Target: DUF2922 domain-containing protein from Carnobacteriaceae.

Target sequence: MAKSLELRFGTSLGKTKAMSVKDPILNLTTEKAQQAMNSIISLNMFQLEGANPYATVVGARYVERVVEDIFEVE

Starting binder: HEEEEEEEEEEEERRDILRLLISMLMEILKDYIRSIGDKREARKMLRKLEAKIAEEDFDEDAYERLIKEMRSSFEEIVAEAAQ

In silico complex, binder last:
């Protein structure tokens, strides 16, 4: 069962942009996650026509999909 | 020795964080390719990131060099999109 890491950024237009990293490092602390996201923000090279999609930190979370079958026809 | 073990664990953690950073850059490029089209320079940079993340011996200096190259490539990608 694979986890993904969802990283949520605030854009320069006040919207939220998320990315999902598969097979991430596990057990990130708040500090390490913020440092990684701030490293991306500090690059300041992803501007596209007046918008910076990676301007602020909103949050980071691990996402795991769990499936429980009710039934399956053999 | 104890100091050597701690230093090795810190280096492994640093490499894991660097791999996370590269993964984030890859997702950004994929998003750009979806948004502004599959530009040759964007695809070329994505392949370089994929190759680098597969390396076992990756350090901060290699990451910084990759960032400089990406900055130049991204300026070209944005210029092509503005055409």
């Amino acid at each position: 069962m694979a986890k993904s890491l969802e990283l949520r950024f605030g854009t320069s237009l006040g919207k939220t942009k998320a990315m999902s990293v598969k097979d991430p490092i596990l057990n990130l602390t708040t500090e390490k996650a913020q440092q990684a996201m701030n490293s991306i923000i500090s690059l300041n090279m992803f501007q596209l026509e007046g918008a910076n999609p990676y301007a602020t930190v909103v949050g980071a979370r691990y996402v795991e999909r769990v499936v429980e079958d009710i039934f399956e026809v053999e | 020795h104890e100091e050597e073990e701690e230093e090795e664990e810190e280096e492994e953690e640093r490499r894991d964080i660097l791999r996370l950073l590269i993964s984030m850059l890859m997702e950004i490029l994929k998003d750009y390719i979806r948004s502004i089209g599959d530009k040759r320079e964007a695809r070329k940079m994505l392949r370089k990131l994929e190759a680098k993340i597969a390396e076992e011996d990756f350090d901060e200096d290699a990451y910084e060099r990759l960032i400089k190259e990406m900055r130049s490539s991204f300026e070209e990608i944005v210029a092509e999109a503005a055409q």

All structures and outcomes below are computed predictions, untested by experiment.

## Trial 1: Met45 and Leu49

Binder methionine 45 was swapped to lysine and leucine 49 to alanine. Both sat in helix 2, without lasting target contact. The variant scored below the starting design, which remained the reference. Neither new residue engaged the target, so the contacts did not explain the decline.

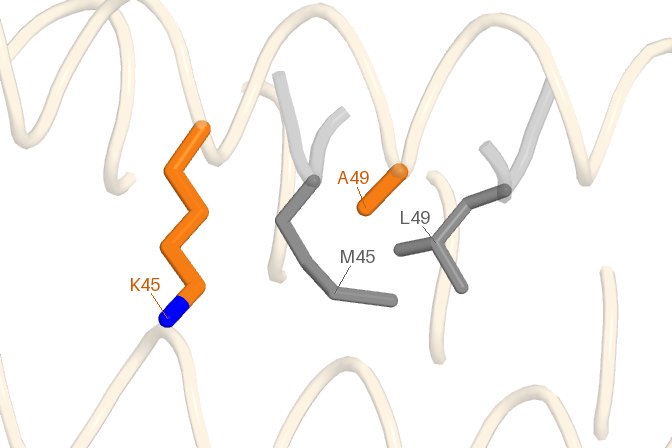
Methionine 45 to lysine and leucine 49 to alanine, with old side chains gray and new ones orange; target residues, blue in close-ups, are too distant to appear. Throughout, dashed lines are the polar contacts of just the one model drawn; the text follows the consensus of the predictions, so the two can differ.

## Trial 2: Ile17, Ile28 and Val78

The swaps were isoleucine 17 to valine and isoleucine 28 to valine in helix 1, and valine 78 to leucine in helix 3. Binder Ile28 had rested against target Met19, Phe46 and Tyr54; the others only grazed the target. The set was predicted to impair binding. Binder Val17 met target Lys32 and Ala36, but Val28 lost target Met19, perhaps underfilling that hydrophobic patch.

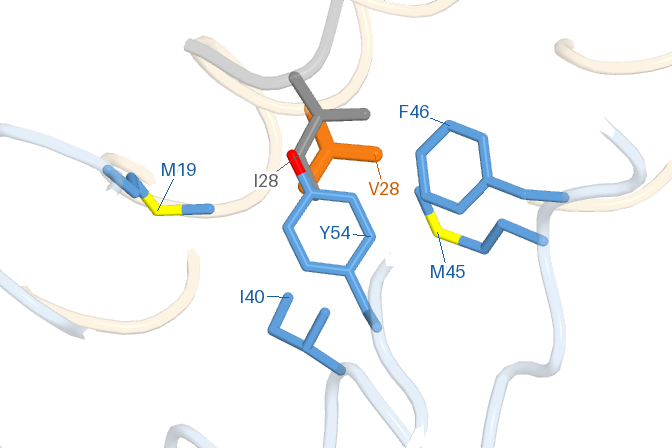
Isoleucine 28 to valine, with target Met19, Phe46 and Tyr54.

## Trial 3: Met24, Tyr32 and Arg71

This trial changed methionine 24 to tryptophan, tyrosine 32 to leucine and arginine 71 to tyrosine. In helix 1, the methionine had nestled among target Leu7, Phe9, Met19, Ala36, Met37 and Ile40, while the tyrosine hydrogen-bonded to the target's Gln47 backbone. The arginine, in helix 3, bonded to its Leu43 backbone.

The variant scored far below the reference. Both bonds disappeared, the binder shifted, and its Trp24 touched target Met19, Ile40 and Tyr54. The rigid indole probably could not fit where flexible methionine had.

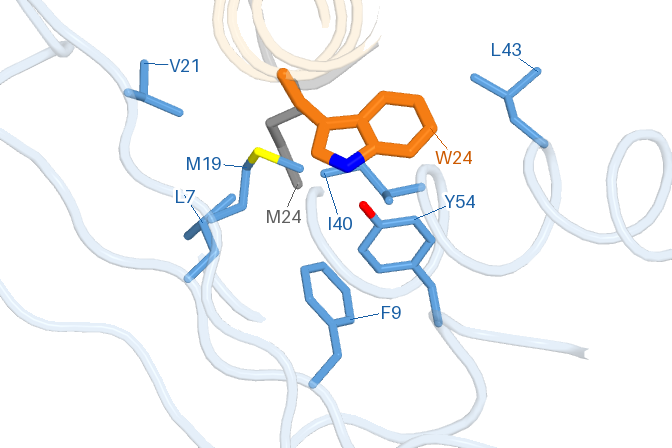
Methionine 24 to tryptophan, with target Leu7, Phe9, Met19, Ile40 and Tyr54.

## Trial 4: Leu21 and Asp31

Helix 1 received two swaps, leucine 21 to threonine and aspartate 31 to glutamate. The leucine had touched target Ala36 and Ile40, and the aspartate formed a salt bridge with target Lys17. The pair was predicted to improve binding greatly, and this design became the reference.

Threonine kept the Ile40 contact and glutamate kept the bridge, while binder Ile17 settled against target Lys32 and Gln35. The smaller threonine may have let the helix seat better, or the longer acid may have reached its partner more easily.

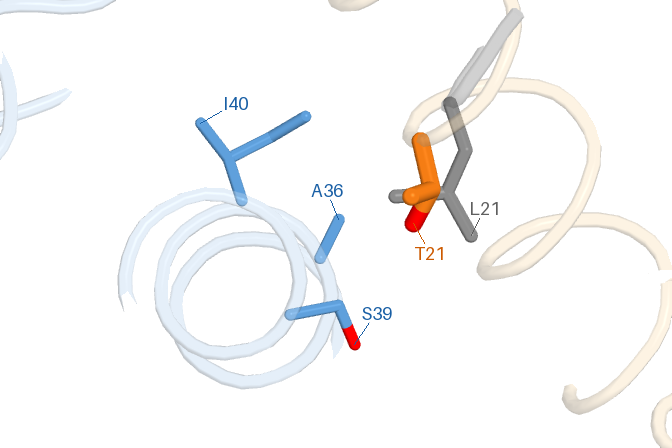
Leucine 21 to threonine, with target Ala36, Ser39 and Ile40.

## Trial 5: Glu13 and Glu75

Binder glutamate 13, lying against target Lys32, went to glutamine, and glutamate 75, brushing target Met45, went to isoleucine. The variant scored about level with the reference and was not kept. Contacts were unchanged, suggesting that neither negative charge was essential.

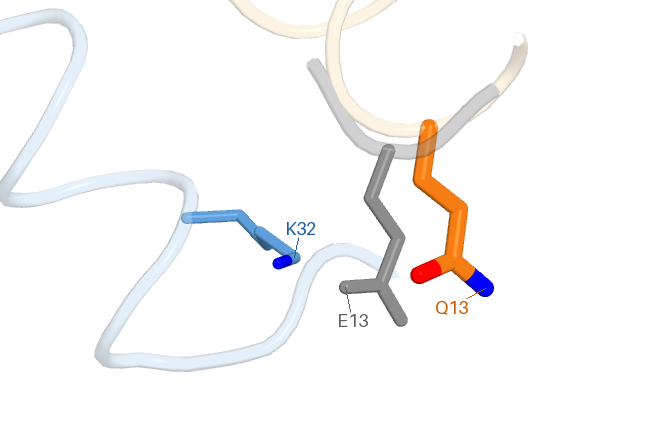
Glutamate 13 to glutamine, with target Lys32.

## Trial 6: Asp16 and Ile28

The swaps were aspartate 16 to tyrosine and isoleucine 28 to tyrosine. The aspartate had touched target Ile25 and paired with Lys32; the isoleucine lay among target Met19, Ile40, Phe46 and Tyr54. The result was expected to be a much weaker binder.

Binder Tyr28 hydrogen-bonded to the backbone of target Met45 and Phe46 but left Met19 and Ile40, and binder Tyr16 offered no salt bridge. The new bonds apparently could not repay those losses.

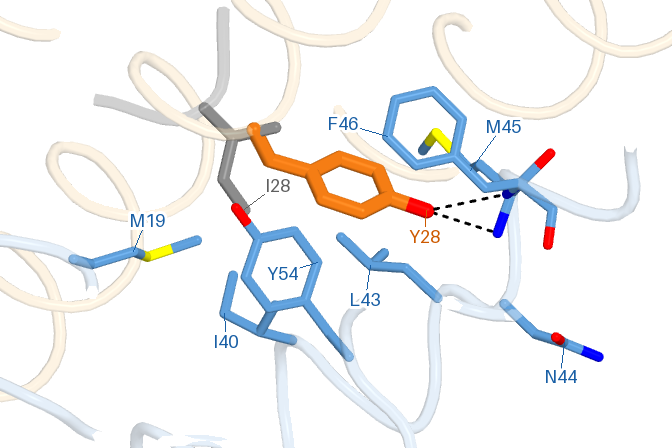
Isoleucine 28 to tyrosine, with target Met19, Ile40, Met45 and Phe46.

## Trial 7: Glu13, Ile17 and Leu25

Along helix 1, glutamate 13 went to arginine, isoleucine 17 to phenylalanine and leucine 25 to phenylalanine. The first two had touched target Lys32, and the leucine met target Ile40, Leu43 and Phe46. The swaps were predicted to destabilize the complex severely. Binder Arg13 disengaged, possibly repelled by the lysine, and binder Phe25 traded target Ile40 for Met45, perhaps because its ring needed more room.

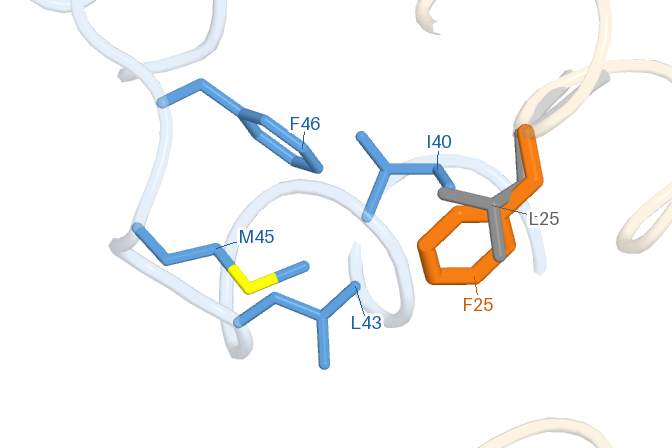
Leucine 25 to phenylalanine, with target Ile40, Leu43, Met45 and Phe46.

## Trial 8: Leu25, Ile28 and Arg71

This trial combined leucine 25 to tyrosine, isoleucine 28 to valine and arginine 71 to tyrosine. Both aliphatic residues had contacted target Ile40 and Phe46, while the arginine bonded to the target's Leu43 backbone. The variant scored below the reference. That bond vanished, binder Tyr25 lost target Phe46, and the valine again missed target Met19. Any of these could have contributed.

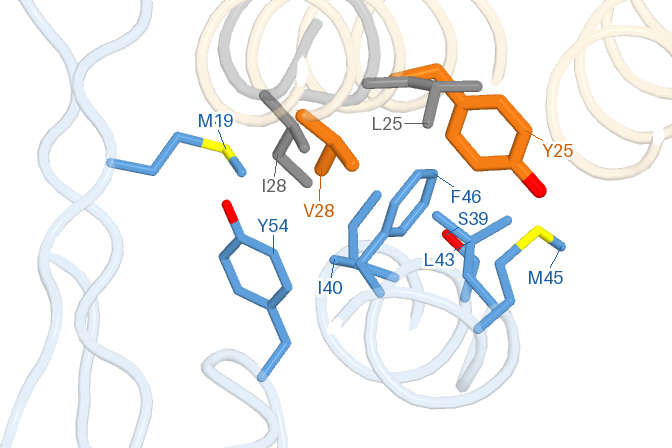
Isoleucine 28 to valine and leucine 25 to tyrosine, with target Met19, Ile40 and Phe46.

## Trial 9: Ser23 and Phe74

Binder serine 23, beside target Val21, went to leucine, and phenylalanine 74, against target Met45 and Phe46, went to tryptophan. The pair was predicted to impair binding. Tryptophan added a hydrogen bond to the target's Met45 backbone, but binder Tyr32 lost its bond to target Gln47. The larger ring may have disturbed its neighbours.

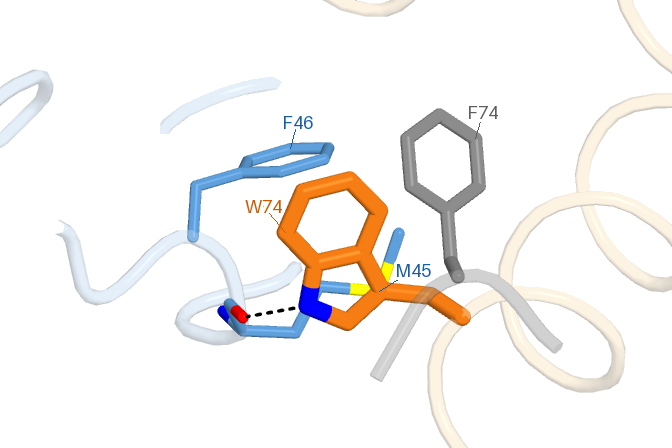
Phenylalanine 74 to tryptophan, with target Met45 and Phe46.

## Trial 10: Glu31 and Val78

The swaps were glutamate 31 to glycine and valine 78 to leucine. The glutamate had paired with target Lys17, and the valine leaned on target Phe46 and Gln47. The design scored far below the reference. The salt bridge was gone and leucine only skimmed the surface. Both losses plausibly mattered, and glycine may also have loosened the helix.

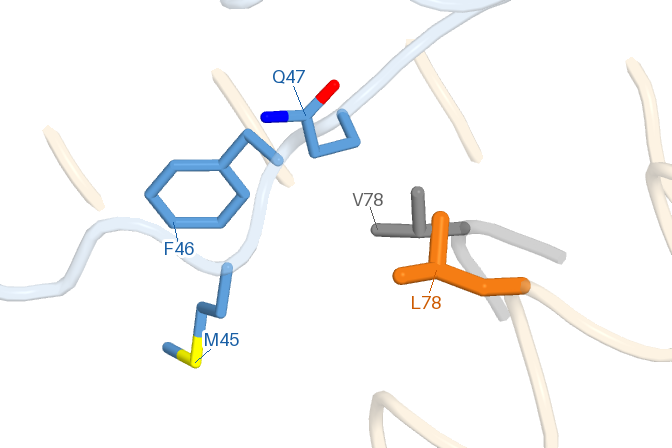
Valine 78 to leucine, with target Met45, Phe46 and Gln47.

## Trial 11: Leu20, Tyr32 and Arg71

Binder leucine 20 went to isoleucine, tyrosine 32 to leucine and arginine 71 to lysine. The original leucine had reached target Leu5, Leu7, Leu28 and Ala36; the other two bonded to the target backbone. A much weaker binder was predicted. Both hydrogen bonds were lost, and binder Ile20 touched only target Ile25 and Ala36. Branching nearer the backbone probably suited that leucine-lined pocket poorly.

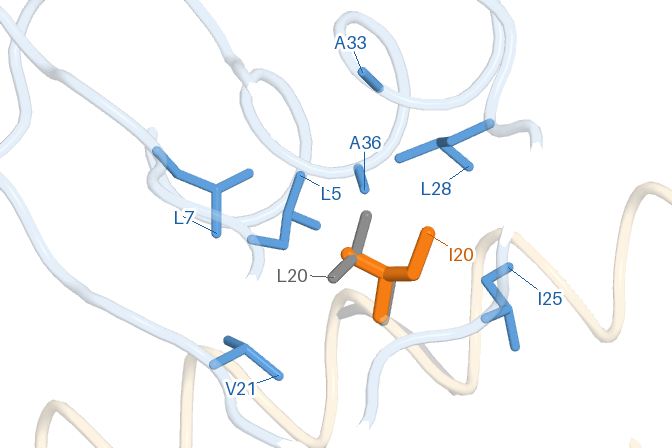
Leucine 20 to isoleucine, with target Leu5, Leu7, Ile25, Leu28 and Ala36.

## Trial 12: Glu13, Ser23 and Leu49

This trial changed glutamate 13 to phenylalanine, serine 23 to glutamine and leucine 49 to alanine. The glutamate had touched target Lys32, the serine target Val21, and the leucine had no regular target partner. The set was predicted to stabilize the complex, and all three swaps entered the reference.

Binder Phe13 spread across target Glu31, Lys32 and Gln35, while binder Gln23 hydrogen-bonded to the target's Asp23 backbone. The ring's cover of those side chains' carbon stems and the amide's longer reach may both have helped.

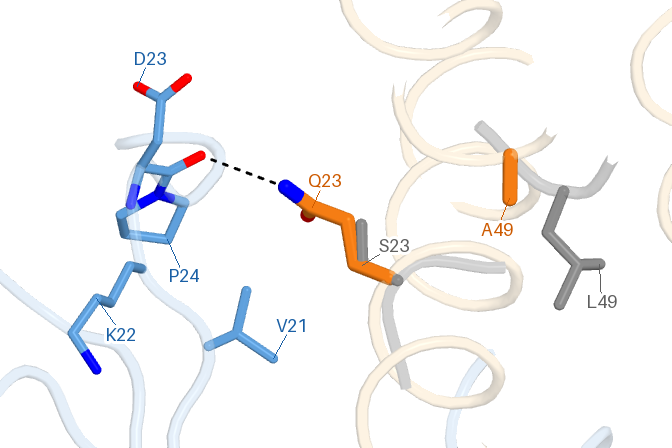
Serine 23 to glutamine and leucine 49 to alanine, with target Val21 and Asp23.

## Trial 13: Arg19 and Met24

Binder arginine 19, against target Ile25, went to histidine, and methionine 24, in the pocket around target Leu7, Phe9 and Met37, went to isoleucine. Predicted binding was essentially unchanged, and the reference stayed. Isoleucine kept the pocket contacts except Phe9, suggesting that another aliphatic residue of similar size could serve.

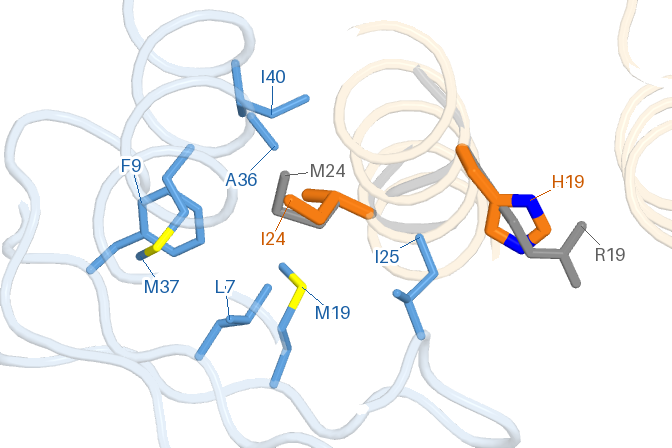
Methionine 24 to isoleucine and arginine 19 to histidine, with target Leu7, Phe9, Ile25 and Met37.

## Trial 14: Asp16 and Glu27

The swaps were aspartate 16 to asparagine and glutamate 27 to alanine. The aspartate had touched target Ile25 and bridged to Lys32; the glutamate only grazed the strand around target Ser20. The variant scored below the reference. Alanine picked up target Met19, but neutral asparagine retained only Ile25, making the lost charge pair a likely cause.

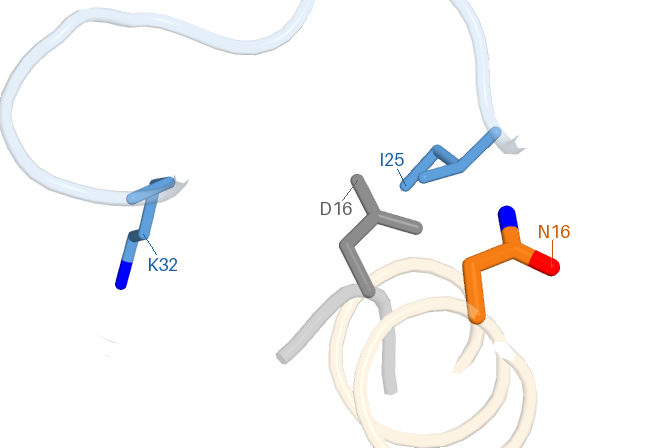
Aspartate 16 to asparagine, with target Ile25 and Lys32.

## Trial 15: Glu31 and Phe74

Binder glutamate 31 went to tryptophan and phenylalanine 74 to valine. The former had engaged target Lys17 and Leu48, the latter target Met45 and Phe46. The swaps were predicted to impair binding sharply. Both new residues kept the hydrophobic partners, but the Lys17 salt bridge disappeared and binder Tyr32 let go of target Gln47 and Leu48. Nonpolar contact seemingly could not replace the polar links.

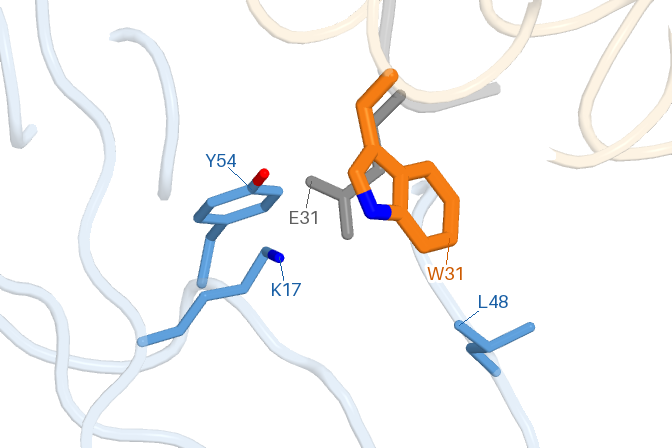
Glutamate 31 to tryptophan, with target Lys17, Leu48 and Tyr54.

## Trial 16: Gln23, Arg71 and Glu75

This trial combined glutamine 23 to glycine, arginine 71 to leucine and glutamate 75 to methionine. The glutamine had touched target Val21 and bonded to the Asp23 backbone; the others lay against target Met45. The design was expected to be a weaker binder. Methionine kept the Met45 contact, leucine lost it, and glycine gave up the hydrogen bond. The two shortened side chains probably lacked the reach.

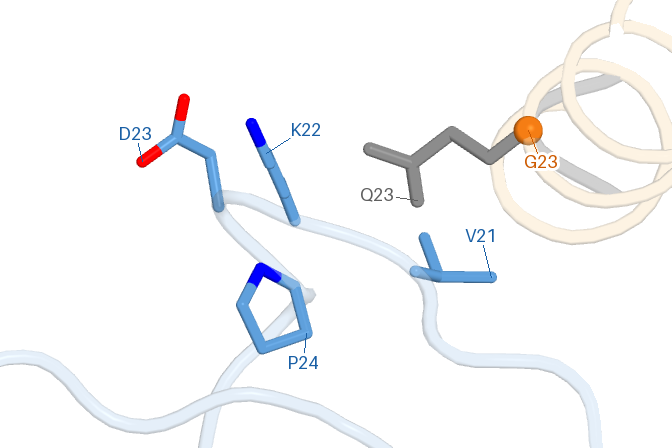
Glutamine 23 to glycine, with target Val21 and Asp23.

## Trial 17: Gln23 and Arg71

Binder glutamine 23, which contacted target Val21 and Asp23, went to lysine, and arginine 71, on target Leu43 and Met45, went to phenylalanine. The variant scored below the reference. Lysine preserved the glutamine's contacts, including the backbone bond, whereas phenylalanine missed Met45. This pointed tentatively to the loss of the long, flexible arginine.

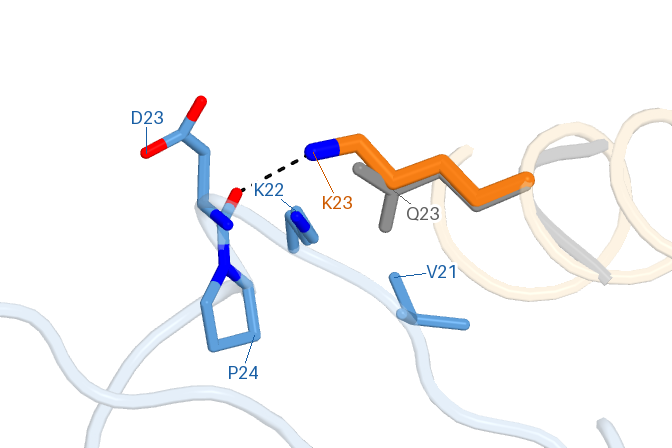
Glutamine 23 to lysine, with target Val21 and Asp23.

## Trial 18: Asp16 and Val78

The swaps were aspartate 16 to glutamine and valine 78 to leucine. The aspartate had paired with target Lys32, while the valine lightly brushed the loop around target Phe46. The pair was predicted to destabilize the complex greatly. A hydrogen bond replaced the salt bridge, the new leucine met target Met45, and binder Leu20 lost target Leu7 and Leu28. The missing charge and looser packing may both have counted.

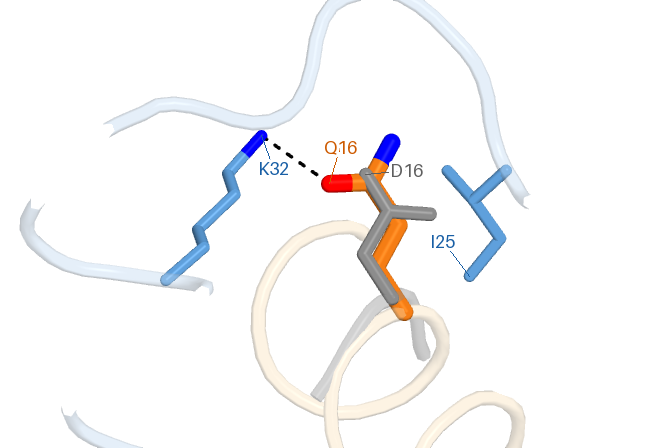
Aspartate 16 to glutamine, with target Ile25 and Lys32.

## Trial 19: Arg19 and Leu20

Binder arginine 19, on target Ile25, went to lysine, and leucine 20, among target Leu5, Leu7, Leu28 and Ala36, went to phenylalanine. The design scored far below the reference. Both positions kept their partners and the ring added target Ala33, but binder Met24 lost target Phe9. Despite its extra contact, phenylalanine may have overfilled the pocket.

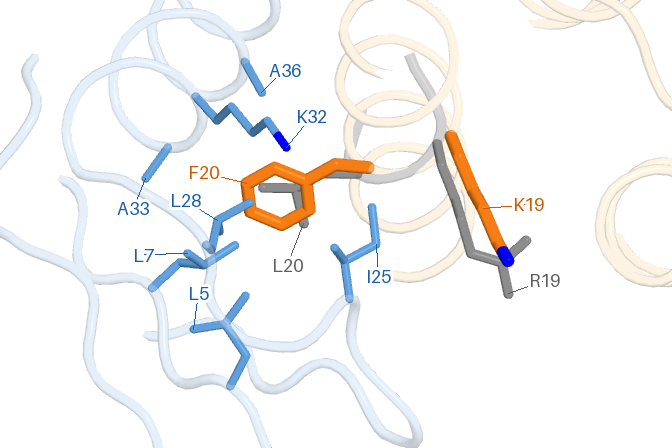
Leucine 20 to phenylalanine and arginine 19 to lysine, with target Leu5, Leu7, Ile25 and Ala33.

## The best design

The trial 12 design was best overall and scored far above the start. It carried leucine 21 to threonine, aspartate 31 to glutamate, glutamate 13 to phenylalanine, serine 23 to glutamine and leucine 49 to alanine.

Final binder: HEEEEEEEEEEEFRRDILRLTIQMLMEILKEYIRSIGDKREARKMLRKAEAKIAEEDFDEDAYERLIKEMRSSFEEIVAEAAQ

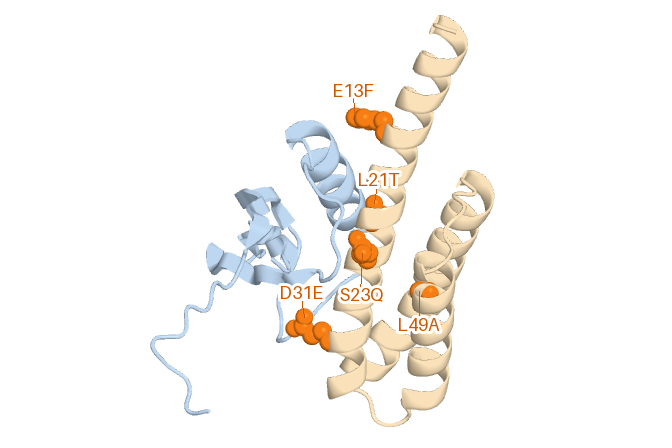
The final complex, with the target pale blue, the binder pale orange and side chains changed from the start as orange spheres.

## What this target wants

The predictions favor medium-sized, nonaromatic hydrophobic residues at the centre of binder helix 1: Leu20 against target Leu5, Leu7 and Leu28; methionine or isoleucine at 24 by target Met19 and Met37; Leu25 on target Ile40; and Ile28 against target Phe46 and Tyr54.

Around that core, they favor acids at binder positions 16 and 31, paired with target Lys32 and Lys17, and hydrogen-bonding side chains, Gln23 and Tyr32, that reach the target backbone at Asp23 and Gln47. From helix 3, Arg71 and Phe74 cover target Leu43, Met45 and Phe46. A small Thr21 and an aromatic Phe13 in the binder each accompanied a gain.

Because swaps always came in groups, single-position preferences remain inferences. With that caution, the predictions argue against aromatic rings at binder positions 20, 24, 25 and 28, isoleucine at 20, valine at 28, leucine at 78, removing either salt-bridging acid, and replacing Tyr32, Arg71 or Phe74.